Biochemist: Which surface does the binder cover on this target, a 2OG-Fe(II) oxygenase family protein from Bacteriovoracales?

The target sequence is: MHIIKDQELLKNGHLVKTFPMGDEVILMIKKQDYLELDRWIQEKLQKDGALFNELYQYANFNSIEHIIAKREAQTDEEGIWHCDGSRNLAFTLSLNLNPNHIEGGELFFRKKGEEQYLTFTPPQLGTLIIFCTGMNGFEHRVGKVTKGERLTFAGWCSL

The starting minibinder, 84 residues long, is: MSEVERQVAELERELRELLGPDAEIEIEIEGPELPGVRVVIRWKGNFYVFRFMVLEEDVENPLEPLARFKEFVLDVFKHPGRIY

Modelled complex:
């Protein structure tokens, strides 16, 4: 069953957008107040919230899983190709204040069965990447952070 | 005890077995209006916040998505390259 509501998303497997990030978010990141960051984002993901509305135009869903994920050069590991199988839509919202200080940590994205892939270097604060999972034939992985730290809010939308 | 509470208790047990006694684990069941689960973990100097939530007007059987969420949380520590 197709849950994705956008033909370009189905064809390309991904979209890149900008989500508004105010000074309060920057302050939370600087303070490493990840609990407040989580609450701020959860509020935006409530029905009719700004992030919910952004995602819902591309897919139908009634549940969301998410994590604030930090990858640091000292402890990070190379990611493996995977597809998030049973989820209908995936997204990442960049929380990076200084992406120029990050080496590695790329999002690699491809259509399942193809060797060619797209590469997204760690993007600026507020970059929202919305992408298809294996339910629509796509895979992704995150490269090892080799310098600095990559802070991302990652989420998955499902029916 | 509801089934959601039982599943959350099981998740906490599995996390403690996987991470050991030095992990600080807090799990909160959110509701009753909008069922959700928040997991906060401090372990080996790292900090993780996971959240699962169901949208109020489209609430269906929460046990399948809860089981998927449990596997996601555990996989972060079993297979760290599968975060997203």
């Amino acid at each position: 069953m197709h849950i994705i509501k956008d033909q370009e998303l189905l064809k390309n497997g991904h979209l890149v957008k900008t989500f508004p990030m105010g000074d309060e978010v920057i302050l939370m990141i600087k303070k490493q107040d990840y609990l407040e960051l989580d609450r701020w984002i959860q509020e935006k993901l409530q029905k009719d919230g700004a992030l919910f509305n952004e995602l819902y135009q591309y897919a139908n869903f009634n549940s969301i899983e998410h994590i604030i994920a930090k990858r640091e050069a000292q402890t990070d590991e190379e990611g493996i190709w995977h597809c998030d199988g049973s989820r209908n839509l995936a997204f990442t919202l960049s929380l990076n204040l200084n992406p120029n200080h990050i080496e590695g940590g790329e999002l690699f994205f491809r259509k399942k069965g193809e060797e060619q892939y797209l590469t997204f270097t760690p993007p600026q604060l507020g970059t929202l990447i919305i992408f298809c999972t294996g339910m629509n034939g796509f895979e992704h992985r995150v490269g090892k952070v080799t310098k600095g730290e990559r802070l991302t809010f990652a989420g998955w939308c499902s029916l | 005890m509801s089934e959601v509470e039982r599943q959350v208790a099981e998740l906490e047990r599995e996390l403690r077995e996987l991470l050991g006694p030095d992990a600080e684990i807090e799990i909160e069941i959110e509701g009753p209006e909008l069922p959700g689960v928040r997991v906060v973990i401090r372990w080996k100097g790292n900090f993780y916040v996971f959240r699962f939530m169901v949208l109020e007007e489209d609430v269906e059987n929460p046990l399948e998505p809860l089981a998927r969420f449990k596997e996601f949380v555990l996989d972060v520590f079993k297979h760290p390259g599968r975060i997203y």

Structural biologist: It covers the edge of a sheet, pairing its third strand and the following loop with the backbone of target N62, I64, H66 and I68. On one side lies the helical stretch from target Y34 to L45; on the other are target I67, I80, R87 and W156. All the structures and shifts in binding here come from computation, not experiment.

Biochemist: The first candidate edits the binder with V49Y and F72T. What happens?

Structural biologist: V49 rests against target Y34 and D38, and F72 against target I67 and W156. The pair is expected to reduce affinity relative to the parent sequence, meaning the best design so far. Y49 reaches target L35, which binder V40 and F47 release, while T72 hydrogen-bonds to target E65 and R87. Tyrosine may crowd its neighbours, or threonine may cover target W156 poorly.

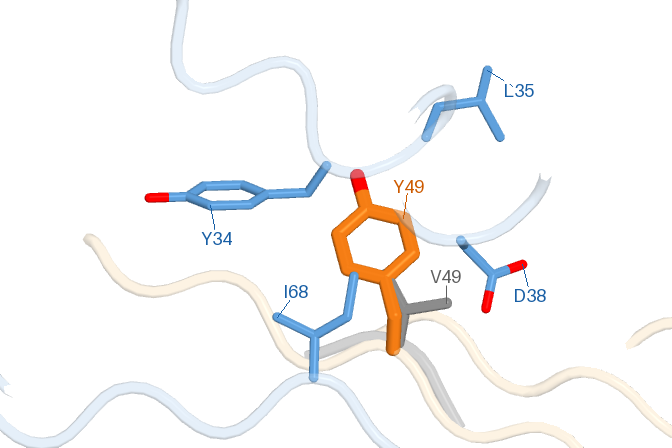
V49Y is shown with the old side chain gray, the new one orange, and target Y34, L35, D38 and I68 blue. Throughout, dashed lines are the polar contacts of just the one model drawn; a bond that most other predictions lack is treated as absent in the text.

Biochemist: What about P80A with Y84T, in the binder's tail?

Structural biologist: P80 grazes target R71 and E77, while Y84 lies against target A69, A154 and W156. Predicted affinity stays about level. Both replacements make only glancing contacts, suggesting that the tyrosine ring is dispensable.

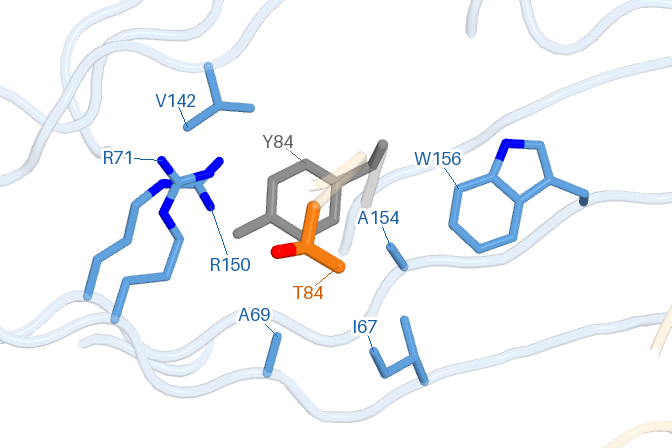
Y84T is shown near target A69, R71, A154 and W156.

Biochemist: And M53K with E60R?

Structural biologist: M53, on the pairing strand, touches target L45, Q46 and I64; the loop residue E60 has no steady partner. Little change in affinity is expected. K53 gives up the packing but keeps its backbone hydrogen bond to target I64, which may suffice. R60 stays unengaged.

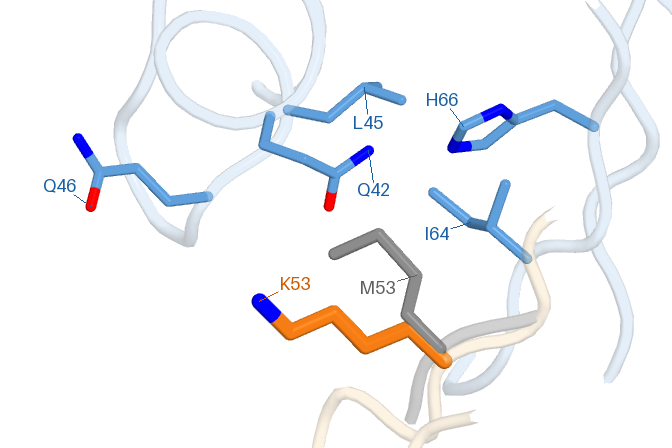
M53K appears beside target L45, Q46 and I64.

Biochemist: How do F50N and Y84M fare?

Structural biologist: F50, on the same strand, covers target I67, and Y84 sits by target A154 and W156. This candidate is expected to reduce affinity. N50 still meets I67, and M84 reaches target T92, F131 and H140. A polar amide is plausibly a poor partner for isoleucine, though neither edit is isolated.

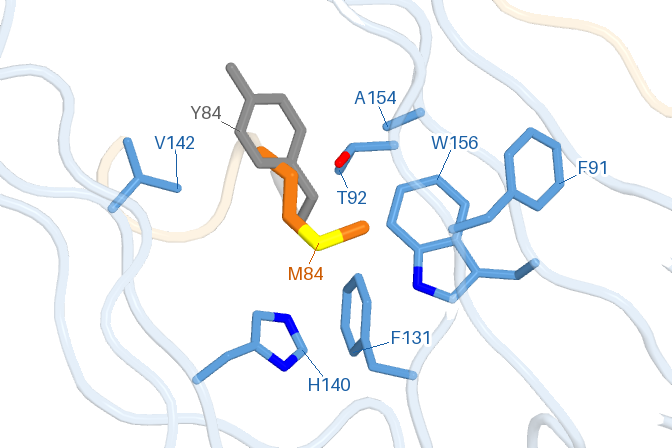
Y84M is drawn among target T92, F131, H140 and W156.

Biochemist: Suppose two arginines become lysines, R51K and R68K.

Structural biologist: The strand residue R51 forms a salt bridge with target D38. R68, in the second helix, hydrogen-bonds to target S158 and contacts target R87. Together the edits are expected to reduce affinity. K51 bonds to target Q42 and K68 to the backbone of target S86, but the D38 and S158 links disappear. Lysine may lack the reach needed at 68, although either edit could contribute.

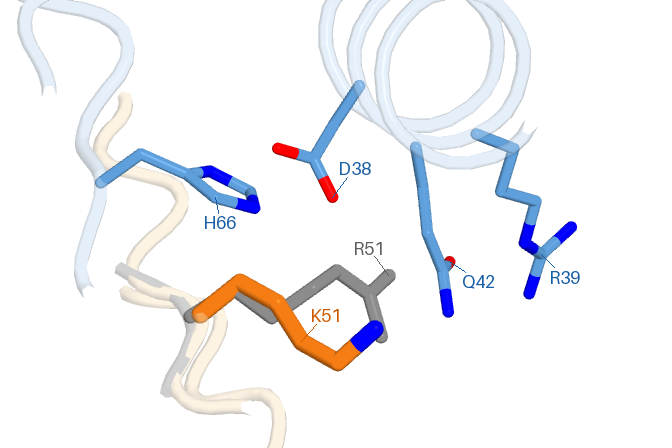
R51K is shown with target D38, R39, Q42 and H66.

Biochemist: What do R51Y and L55H do?

Structural biologist: Besides its salt bridge, R51 leans on target Q42 and H66. L55, just past the strand, nestles against target F52, F61 and N62. Affinity is expected to hold roughly steady. Y51 hydrogen-bonds to Q42, and H55 to the backbone of target L45. New salt bridges, from binder R38 to target D38 and binder E28 to target R39, may compensate for the lost one.

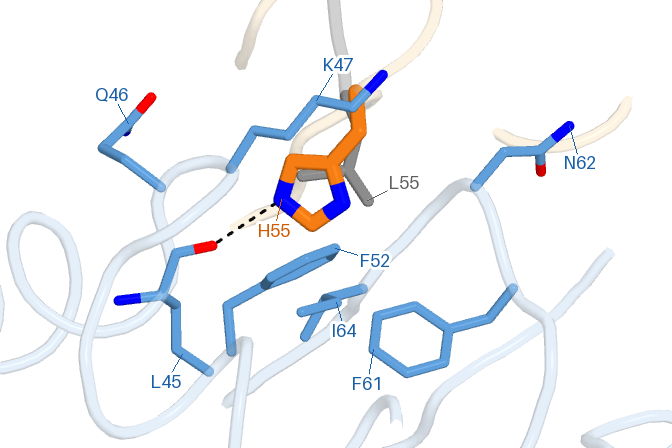
L55H appears among target L45, F52, F61 and I64.

Biochemist: And R51L combined with Y84T?

Structural biologist: These replace the arginine facing target D38 and the ring on target W156, with no appreciable change in predicted affinity. L51 still lies against target Q42 and H66, and T84 hydrogen-bonds to target H140. Binder R38 again takes over D38, so that role seems transferable.

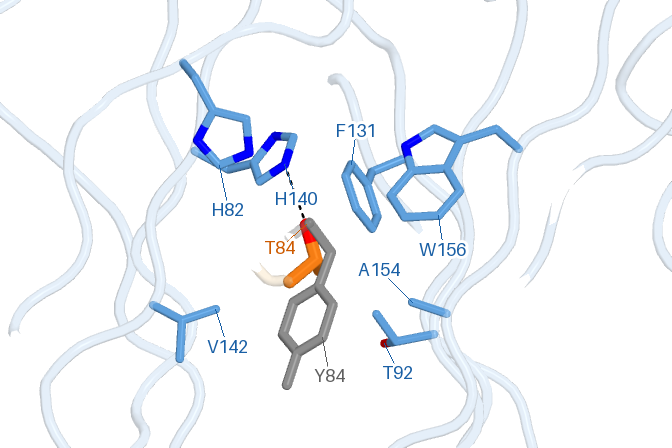
Y84T is drawn with target H140, A154 and W156.

Biochemist: What comes of G36N and F72L?

Structural biologist: G36, in the second strand, has no lasting contact, while F72 touches target I67 and W156. The pair is expected to enhance affinity, and both edits enter the parent sequence. N36 just brushes target Q42, and L72 fits against target E65 and W156. Leucine may suit this spot by being compact yet hydrophobic, but the credit cannot be divided.

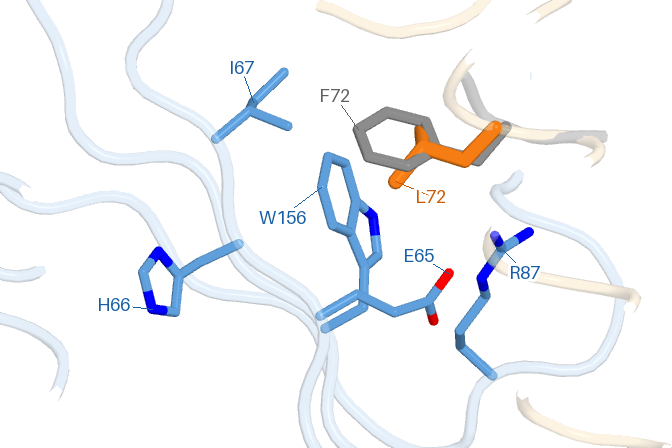
F72L is shown beside target E65, I67 and W156.

Biochemist: On that new parent sequence, what about F50Y and P65A?

Structural biologist: F50 covers target I67, and P65, in the second helix, skims target S63. These edits are expected to reduce affinity. Both replacements keep those contacts, which leaves no clear local explanation. Elsewhere, binder R68 loses its bond to target S158, perhaps reflecting a shifted helix.

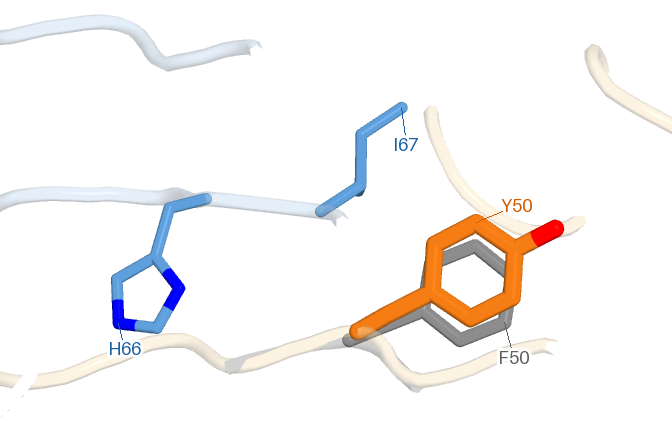
F50Y appears next to target H66 and I67.

Biochemist: How about F47V with R51T?

Structural biologist: F47, on the pairing strand, contacts target Y34 and L35, and R51 bridges to target D38. The expected affinity is much the same. V47 hardly reaches Y34, but T51 hydrogen-bonds to D38 and binder R38 supplies the salt bridge, possibly offsetting the lost packing.

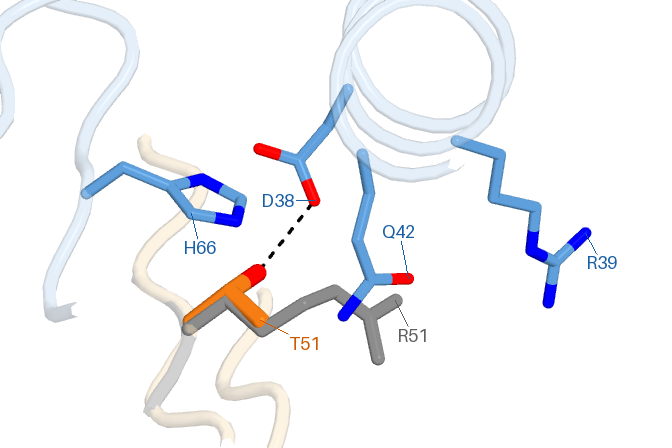
R51T is drawn with target D38, Q42 and H66.

Biochemist: What if the edits are L55F and R68Y?

Structural biologist: L55 sits among target F52, F61, N62 and I64, while R68 bonds to target R87 and S158. The combination is expected to reduce affinity. F55 spreads onto target L45, Q46 and S63, whereas Y68 lacks the S158 bond. That loss may outweigh the extra packing, or the ring at 55 may be too bulky.

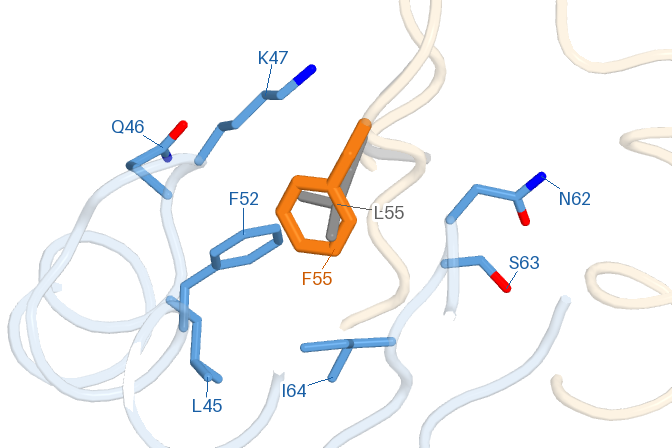
L55F is shown among target L45, Q46, F52 and I64.

Biochemist: Back in the tail, what about R82E and Y84L?

Structural biologist: In this parent sequence, R82 rests on target I80 and Y84 on target A69. Affinity is expected to be essentially unchanged. E82 retains I80 and a backbone bond to target H82, so its charge seems unimportant. L84 gains neighbours including target F131 and W156, without evident benefit.

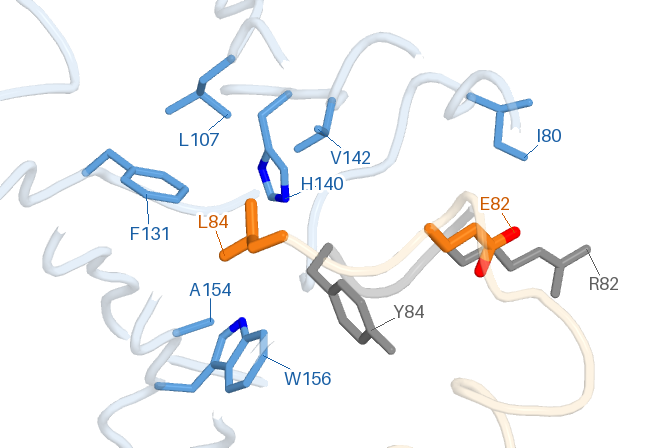
Y84L and R82E appear with target I80, F131, H140 and W156.

Biochemist: And E56D with Y84F?

Structural biologist: The loop residue E56 touches target N62 and pairs with target K47; Y84 contacts target A69 and R71. The prediction is for similar affinity. D56 preserves the K47 salt bridge, and F84 settles against target F131, H140 and W156. The chain end apparently accommodates varied side chains.

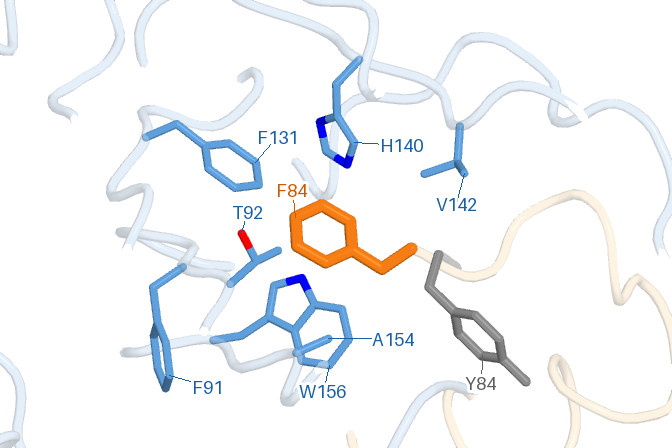
Y84F is drawn among target T92, F131, H140 and W156.

Biochemist: What follows from E30S and M53L?

Structural biologist: E30, in the first strand, forms a salt bridge with target R39, and M53 meets target Q42, L45 and I64. No real shift in affinity is expected. S30 drops the bridge, while L53 keeps Q42 and I64. The charge pair probably adds little, as is common where water competes.

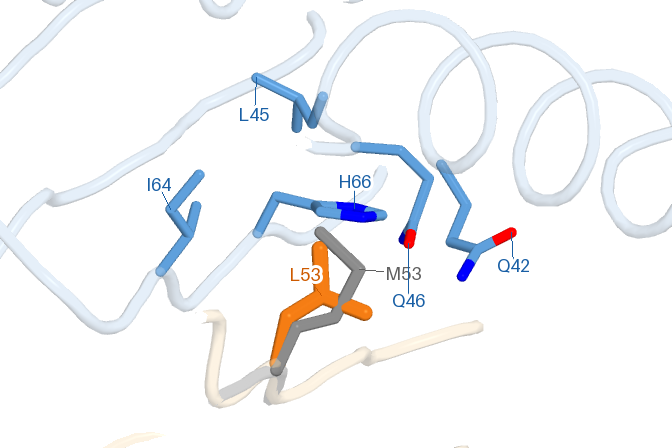
M53L is shown near target Q42, L45 and I64.

Biochemist: How does a candidate with R51A and L55V compare?

Structural biologist: R51 engages target D38, Q42 and H66, and L55 the patch around target F52 and F61. Modelled affinity remains about where it was. A51 keeps the backbone bond to H66, V55 keeps leucine's partners, and binder R38 picks up D38. Strand pairing seems to matter more at 51 than the side chain does.

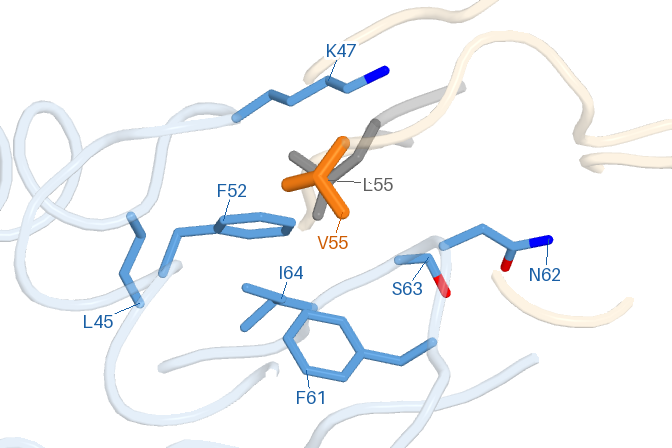
L55V appears beside target F52, F61, N62 and I64.

Biochemist: What about F47M and R82L?

Structural biologist: F47 lies on target Y34 and L35, and R82 on target I80. These edits are expected to leave affinity largely unaltered. M47 holds only L35, while L82 touches both target I80 and H82. Nonpolar chains can presumably do much of the original work.

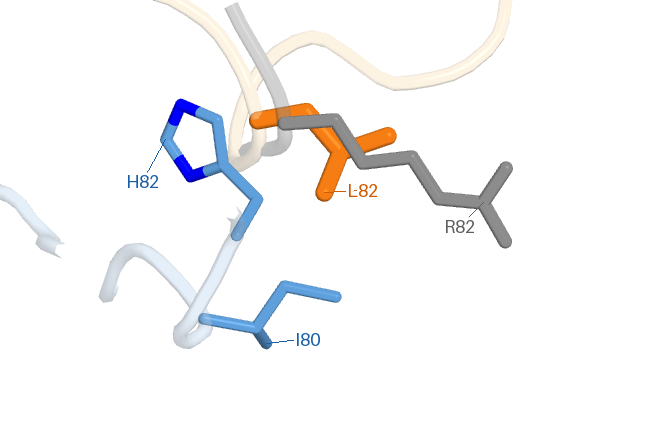
R82L is drawn with target I80 and H82.

Biochemist: And R38Q together with F69E?

Structural biologist: R38, in the second strand, only grazes target L35 and D38. F69, in the second helix, lies against target E65 and shares a backbone hydrogen bond with it. This pair is expected to reduce affinity. Q38 hydrogen-bonds to D38, but E69 loses the ring's contacts and puts a negative charge beside E65. Repulsion is a likely cause, though the edits are not separated.

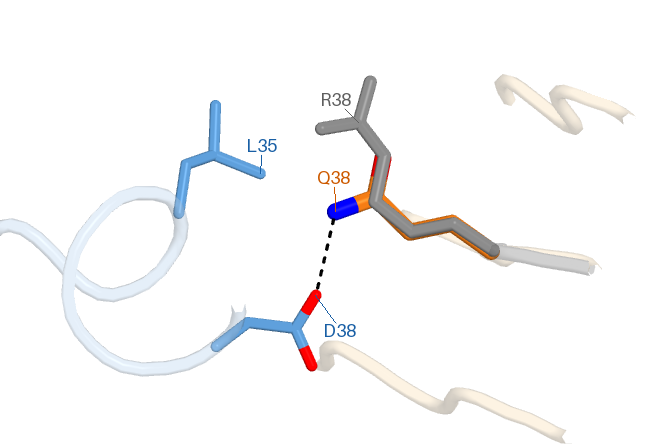
R38Q is shown next to target L35 and D38.

Biochemist: What happens with M53F and G81R?

Structural biologist: M53 contacts target Q42, L45 and I64, while G81, in the tail, offers just a backbone bond to target I80. The edits are expected to enhance affinity, so both join the parent sequence. F53 keeps methionine's partners. R81 adds packing against target E77 and I80, plus a hydrogen bond to the backbone of target E78. A rigid ring, a better anchored tail, or both could explain the gain.

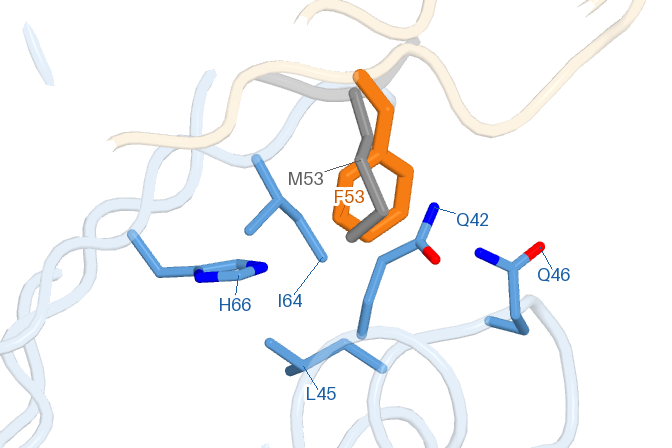
M53F appears among target Q42, L45 and I64.

Biochemist: Which design comes out best overall?

Structural biologist: The one carrying G36N, M53F, F72L and G81R. Together they are expected to enhance affinity over the starting design, and the interface is modelled with confidence.

Its sequence is: MSEVERQVAELERELRELLGPDAEIEIEIEGPELPNVRVVIRWKGNFYVFRFFVLEEDVENPLEPLARFKELVLDVFKHPRRIY

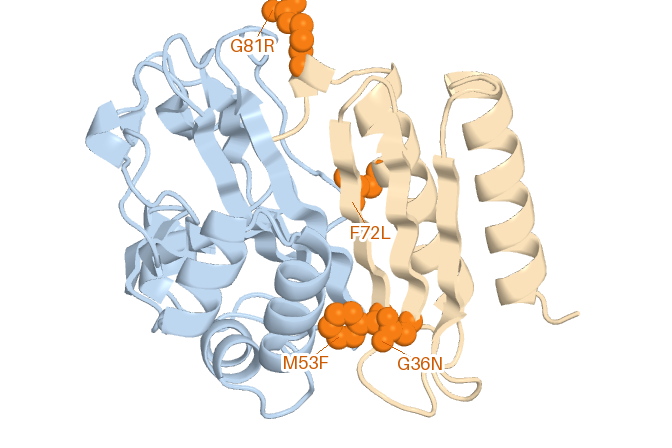
The whole final complex is shown with the target pale blue, the binder pale orange, and side chains that differ from the start as orange spheres.

Biochemist: So what does this target want from a binder?

Structural biologist: The predictions favor backbone pairing from binder positions 51, 53 and 55 to target H66, I64 and N62, flanked by nonpolar packing. That means phenylalanine at 50 over target I67, phenylalanine at 53 by target L45, a medium-sized residue at 55, and leucine at 72 against target W156. They also favor arginine at 68 reaching target S158, and arginine at 81 along target E77 to I80. Because the edits come in pairs, each individual preference is an inference.

Binder positions 47, 51, 82 and 84 look permissive, with 51 perhaps relying on binder R38 to cover target D38. The predictions discourage an acid at 69 beside target E65, polar replacements at 50 or 72, and loss of the S158 bond. Extra contacts alone, especially at the binder's last residue, do not reliably raise predicted affinity.